# Substitutions in a minibinder designed against a dinitrogenase iron-molybdenum cofactor biosynthesis protein

The target was a dinitrogenase iron-molybdenum cofactor biosynthesis protein from Eggerthellaceae, possibly a single domain of it.

Target sequence: MRIAVASDDLNVSTNVGRCTSYMCYTVDRGVITQCQNFPNPCLPPVSTAALLHNLGVDLLLSYSLDESVRRVLQEGGVEVVTGVTGTARGAVESYLAHWLLDGEALESEGEAPEELG

The site spanned strand residues Arg2, Thr20, Gln36, Phe38 and Pro39, a loop from Asn40 to Pro44, and a helix bearing Ser47, Leu51, Asn54 and Leu55. The 92-residue binder met it with helices 1 and 4.

Starting binder: SSPSEERDRRLVQFLYEMAKLLLEREGGSLDERQGRELTRIMYEIIEEFKRKGLSAEEGRRRVREALRERVGLPESIAAILAQIAEDYFKAQ

Computed backbone of the complex, before any changes:
Amino acid sequence: MRIAVASDDLNVSTNVGRCTSYMCYTVDRGVITQCQNFPNPCLPPVSTAALLHNLGVDLLLSYSLDESVRRVLQEGGVEVVTGVTGTARGAVESYLAHWLLDGEALESEGEAPEELG
Amino acid sequence: SSPSEERDRRLVQFLYEMAKLLLEREGGSLDERQGRELTRIMYEIIEEFKRKGLSAEEGRRRVREALRERVGLPESIAAILAQIAEDYFKAQ
């Protein structure tokens, strides 16, 4: 699984299309095994979807995203979680911690707010 | 450096990192010679695009051919990187 974060200086960026980089985290069995930094060439939304697809990104974490861009990414096989803040690595770790708790210890607790709107 | 030069640098570095990733997926690697050649080729073509007014499509063709012939990238990888370059040229 690969999770990208739209990032500025290791923090979640407020502007996905103009972030400085995509920080890509390879995750195996709930643990980050690799981190790669891909400087953002600032392409239009359709091109950005193709770019993330070619990077093998399954999930994008961001602060916000226009619905039209979200649809383009989802059609390209990239799911999106918005309302994300903090450091890029911390955002990924928080996502994984929530996922692991739901899958391992709290099967029916059902915390599932993907957005903080 | 100028804002345009910074965007060009981001593109070139992005293409370098993506070439590494795509080659690793195929069990290969991008060696130092290939990385230096990729970087040099991209700056050459970007400069020609700006100075000679190449179309984005001509820029793409030149990138694809140079990555295949001079860097030695597989056709599939060269095509992916060239399309990204074309999209960049269109946005200029």

All structures and outcomes here were computed, and none was measured. Substitutions were made only in the binder, and each design was built on and compared with the baseline, the best design up to that point.

## 1. Ile84Trp

Ile84, on helix 4, only grazed target Leu43. With tryptophan in its place, the modelled interface deteriorated sharply, and the starting design remained the baseline. The indole reached target Leu43, Leu51 and Asn54, but binder Arg10 and Phe14 each lost a contact. The large ring probably wedged helix 1 out of position.

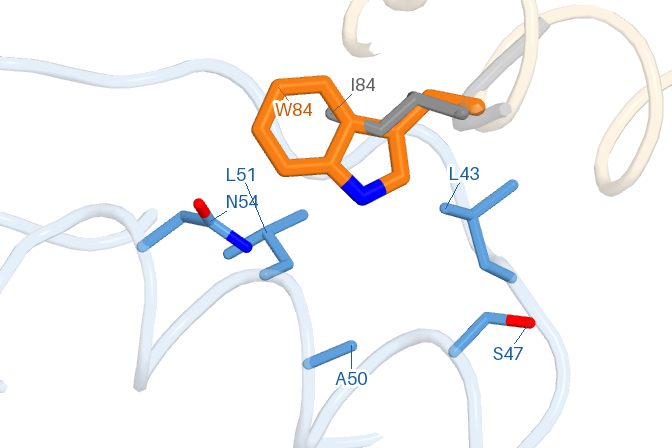
Ile84Trp near target Leu43, Leu51 and Asn54, with the old side chain in gray, the new one in orange and target residues in blue. Throughout, dashed lines are the polar contacts of just the one model drawn; only those that persist from model to model count as bonds in the text.

## 2. Phe14His

Phe14, on helix 1, lay against target Phe38, Pro41, Leu51 and Leu55. Histidine was predicted to be very harmful and was discarded. The variant could not be placed reliably on the target, perhaps because a polar imidazole is costly to bury among hydrophobic side chains.

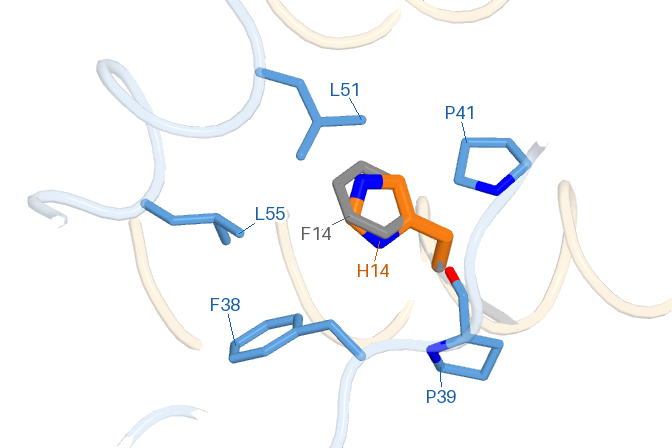
Phe14His, overlaid on the baseline pose, beside target Phe38, Pro41, Leu51 and Leu55.

## 3. Arg10Tyr

Arg10, on helix 1, rested on target Thr20, Pro39 and Asn40. The tyrosine design scored below the baseline and was set aside. Tyr10 kept Thr20 and Pro39 but lost Asn40, suggesting that a rigid ring followed this loop less well than a long, flexible arginine.

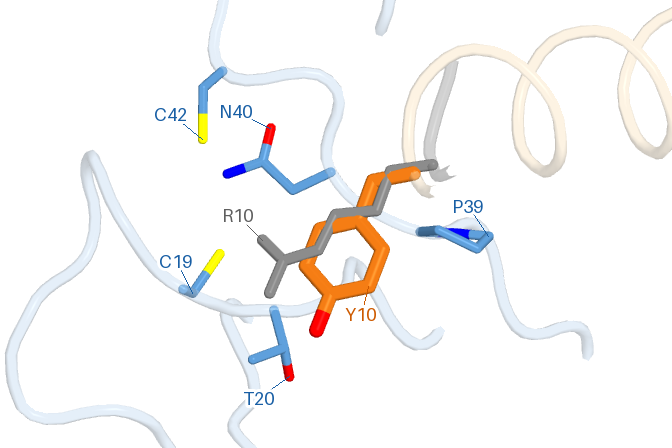
Arg10Tyr with target Thr20, Pro39 and Asn40.

## 4. Phe14Val

Valine replaced the ring that contacted target Phe38, Pro41, Leu51 and Leu55. This design was predicted to bind more tightly and became the baseline. Val14 retained only Phe38 and Pro41, but binder Met18 now reached target Leu51, Arg7 met target Cys42, and Arg10 hydrogen-bonded to the target's Asn40 backbone. A smaller, still nonpolar side chain apparently let the helix settle better.

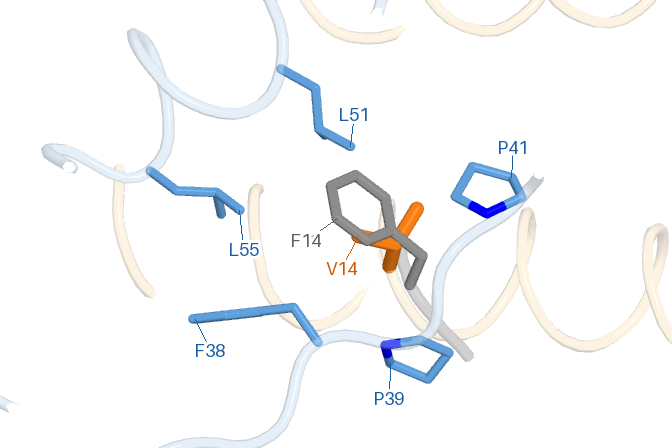
Phe14Val among target Phe38, Pro41, Leu51 and Leu55.

## 5. Gln13Gly

Gln13, on helix 1, leaned on target Pro39. The modelled interface improved with glycine, which was carried forward. Gly13 hardly met Pro39, but neighboring Val14 now did, while binder Arg7 and Met18 lost target Cys42 and Asn54, respectively. Glycine usually destabilizes helices, but removing the side chain may have allowed a closer approach to the proline.

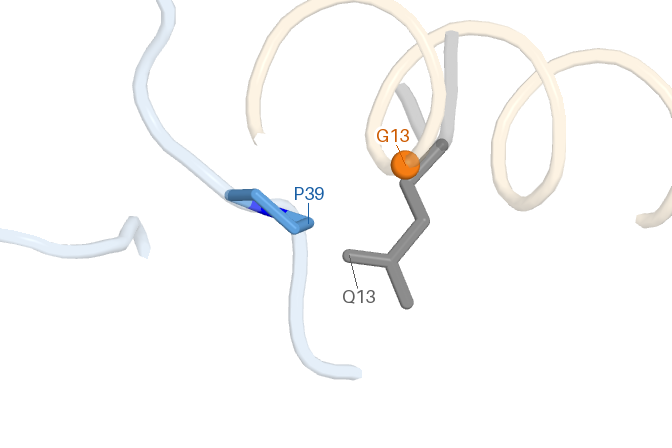
Gln13Gly opposite target Pro39.

## 6. Gly13Val

Gly13, only just in reach of target Pro39, was changed to valine. The variant was predicted to bind more weakly, so glycine stayed. Val13 took over the Pro39 contact from Val14, and binder Arg10 and Arg25 lost hydrogen bonds to the target backbone at Cys19 and Leu55. Like glutamine, valine seemed to act as an unwanted spacer.

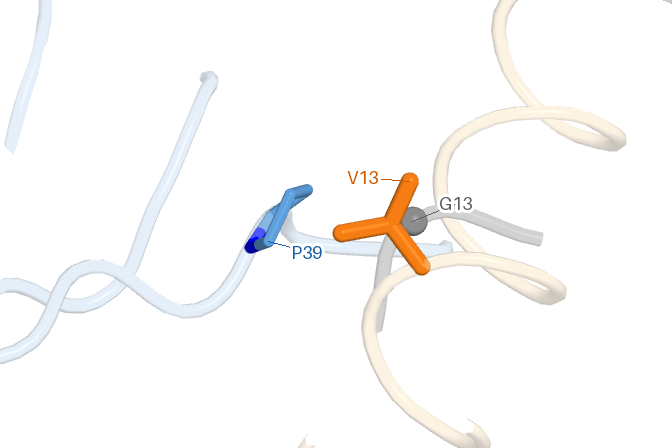
Gly13Val opposite target Pro39.

## 7. Arg7Leu/Leu21Asp

On helix 1, Arg7 brushed target Pro41 and Cys42, and Leu21 contacted target Leu55. The pair was predicted to be helpful, and both substitutions entered the baseline. Leu7 sat against Cys42, while Asp21 formed a salt bridge with target Arg2 and touched Phe38. Binder Glu17 also gained hydrogen bonds to target Gln36. Charge pairing was a plausible explanation, although this design alone could not apportion the credit.

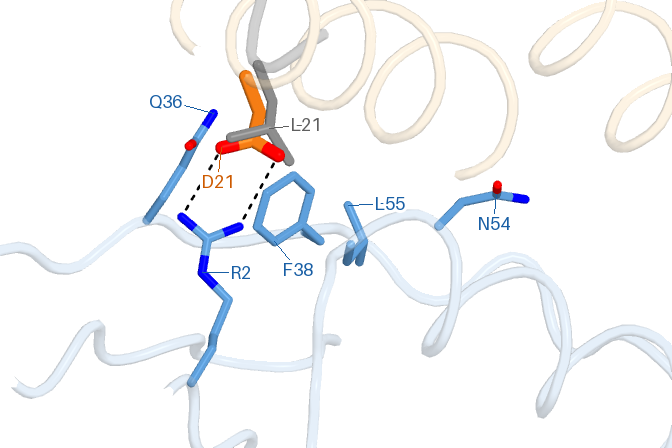
Leu21Asp with target Arg2, Gln36, Phe38 and Leu55.

## 8. Arg25Pro

Arg25, on helix 1, touched target Leu55 and hydrogen-bonded to its backbone, but lay near the like charge of target Arg2. Proline was predicted to be harmless, without displacing the baseline. Pro25 made no persistent target contact. Relief of repulsion may have offset the lost interactions.

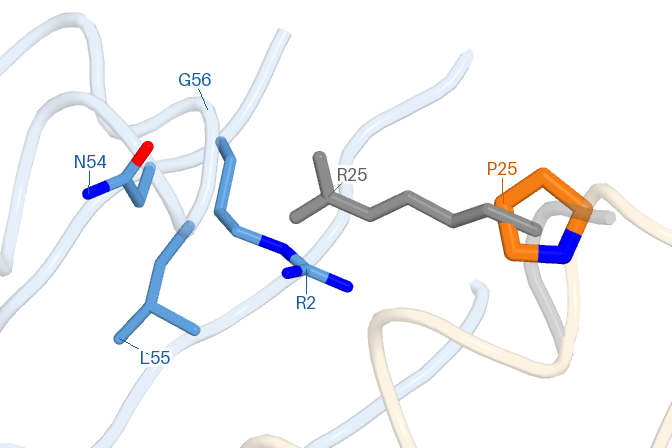
Arg25Pro near target Arg2, Asn54 and Leu55.

## 9. Glu17Gln/Tyr88Ile

Glu17 hydrogen-bonded to target Gln36 and rested on Phe38, while Tyr88, on helix 4, covered target Pro41 and Leu43. The double variant scored far below the baseline and was dropped. Both new residues kept those nonpolar contacts, but Gln17 lost the hydrogen bonds and binder Val14 lost Phe38. Binder Asp21 picked up a hydrogen bond to Gln36. Either substitution could have been responsible.

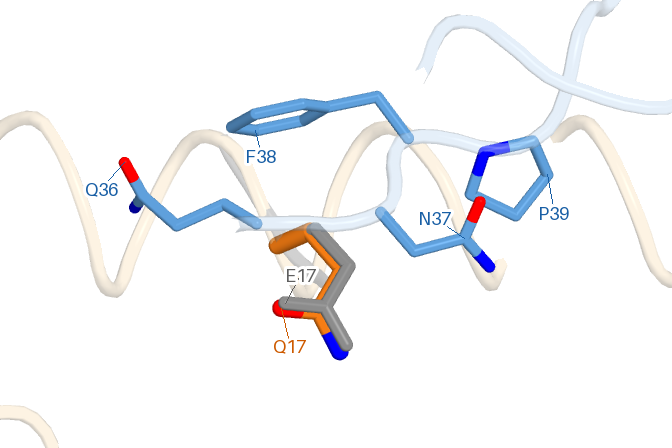
Glu17Gln beside target Gln36 and Phe38.

## 10. Leu11Gln

Leu11, on helix 1, lay against target Pro41. The modelled interface was essentially unchanged by glutamine, and leucine was retained. Gln11 still met the proline, presumably through its methylene groups, so this contact tolerated a polar tip.

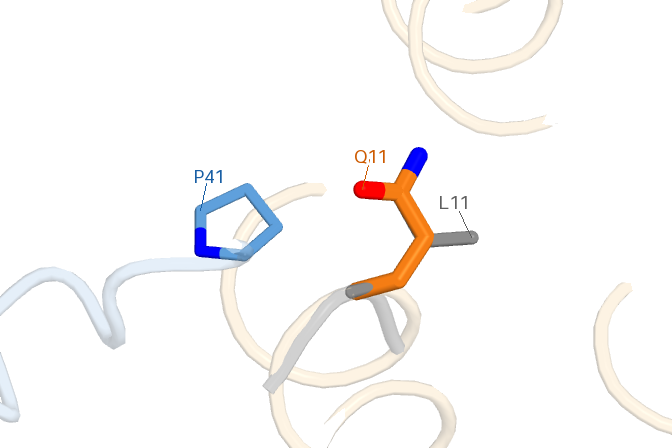
Leu11Gln against target Pro41.

## 11. Leu7Arg

Leu7, which contacted target Cys42, reverted to arginine. This design scored level with the baseline, which stood. Arg7 merely skimmed target Pro41. Because Asp21 was still present, the gain in design 7 appeared to come mainly from Leu21Asp.

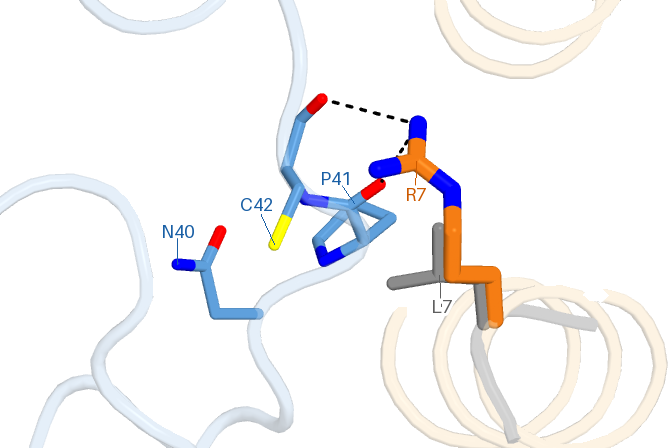
Leu7Arg near target Pro41 and Cys42.

## 12. Glu17Met

Methionine replaced the glutamate that bonded to target Gln36 and touched Phe38. It was predicted to be harmless but was not adopted. Met17 kept Phe38, and binder Asp21 again took up a hydrogen bond to Gln36. The Glu17 bonds therefore looked dispensable, which cast suspicion on Tyr88Ile in design 9, though neither of that design's substitutions was tested alone.

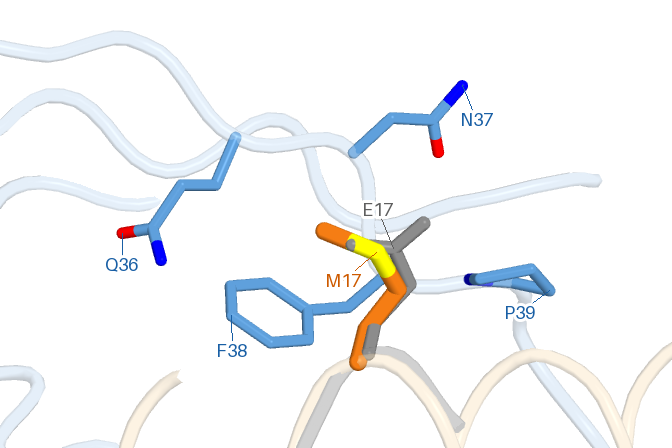
Glu17Met beside target Gln36 and Phe38.

## 13. Ile84Glu

In the current baseline, Ile84 contacted target Leu51. Glutamate was predicted to be severely harmful and was rejected. No dependable binding pose emerged, probably because a carboxylate is poorly accommodated against leucine side chains.

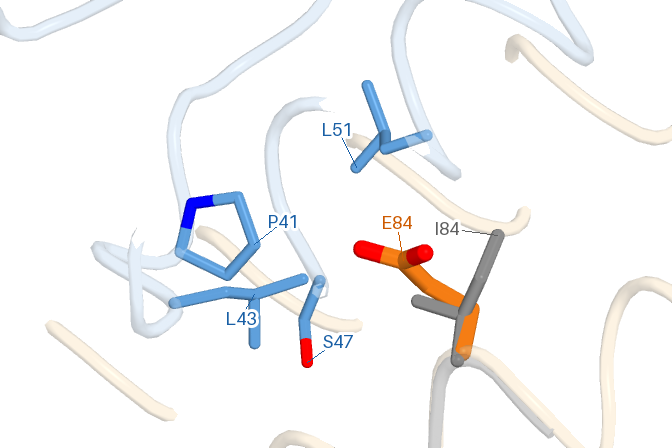
Ile84Glu, overlaid on the baseline pose, near target Leu43, Ser47 and Leu51.

## 14. Ala91Ile

Ala91, on helix 4, touched target Pro44. Isoleucine made no appreciable difference to the modelled interface, and alanine was kept. Ile91 met the same proline and nothing new, suggesting that the added bulk had little to cover at this edge.

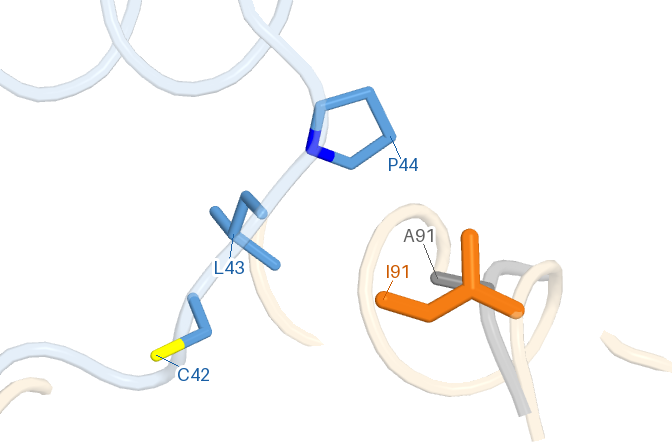
Ala91Ile next to target Pro44.

## 15. Ile80Leu

Ile80, on helix 4, rested on target Asn54. The leucine design scored about the same as the baseline and did not replace it. Leu80 preserved the contact, so the branching of the side chain seemed to matter little.

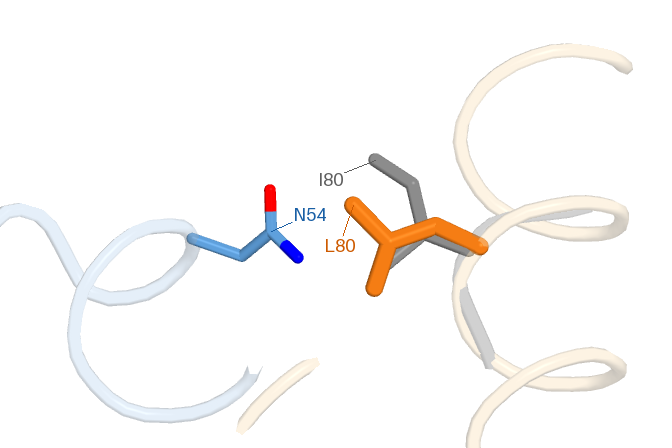
Ile80Leu against target Asn54.

## 16. Val14Tyr/Arg25Glu

Val14 contacted target Phe38, Pro39 and Pro41, and Arg25 engaged target Leu55 close to Arg2. Together, the substitutions were predicted to weaken binding, and neither was kept. Tyr14 reached target Leu51 and Leu55 and hydrogen-bonded to the Leu51 backbone, while Glu25 found no stable partner. Binder Ile80 lost target Asn54, and Asp87 lost its hydrogen bond to target Ser47. Renewed crowding at position 14 would fit design 4, but a contribution from Glu25 could not be excluded.

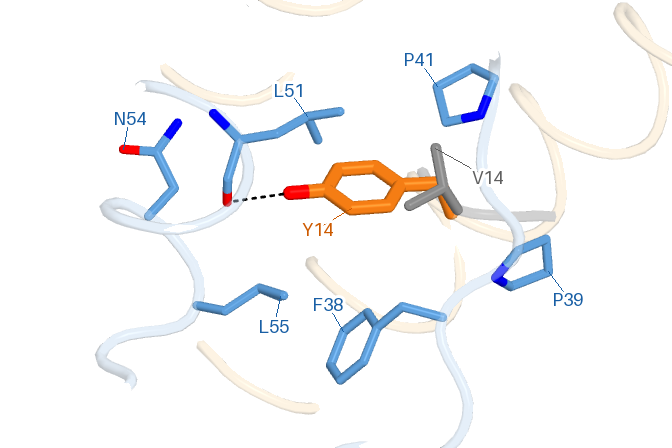
Val14Tyr among target Phe38, Pro41, Leu51 and Leu55.

## What the predictions favored

Design 7, carrying Arg7Leu/Gln13Gly/Phe14Val/Leu21Asp, was the best overall. It scored far above the starting design, and its interface was modelled with confidence.

Final binder: SSPSEELDRRLVGVLYEMAKDLLEREGGSLDERQGRELTRIMYEIIEEFKRKGLSAEEGRRRVREALRERVGLPESIAAILAQIAEDYFKAQ

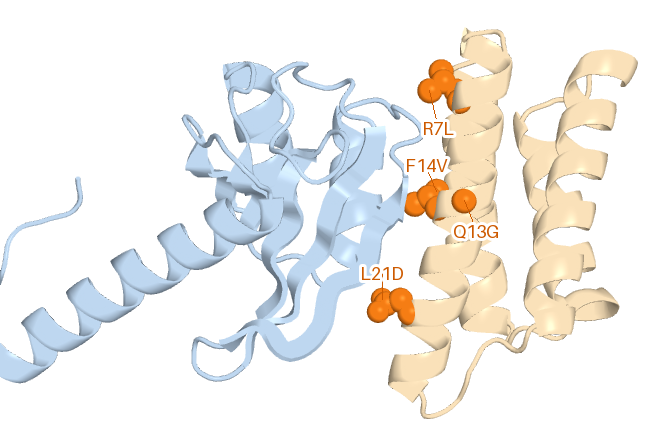
The final complex, with the target in pale blue, the binder in pale orange and side chains that differ from the start as orange spheres.

The predictions favored a close, uncrowded fit to the target's hydrophobic surface. On the binder, that meant valine at position 14 against target Phe38, Pro39 and Pro41, glycine at 13 opposite Pro39, and isoleucine at 84 on Leu51. Polar anchoring came from Arg10, bonded to the target backbone at Cys19 and Asn40, and Asp21, paired with target Arg2. Tyr88 appeared worth keeping over target Pro41 and Leu43, on indirect evidence. Binder Met18 and Asp87 also contacted the target but were never varied, while positions 7, 11, 17, 25, 80 and 91 each tolerated an alternative.

The models disfavored aromatic rings at 10, 14 and 84, the side chains tried at 13, and polar or charged groups at 14 and 84. More contacts from one side chain did not reliably give a better predicted interface.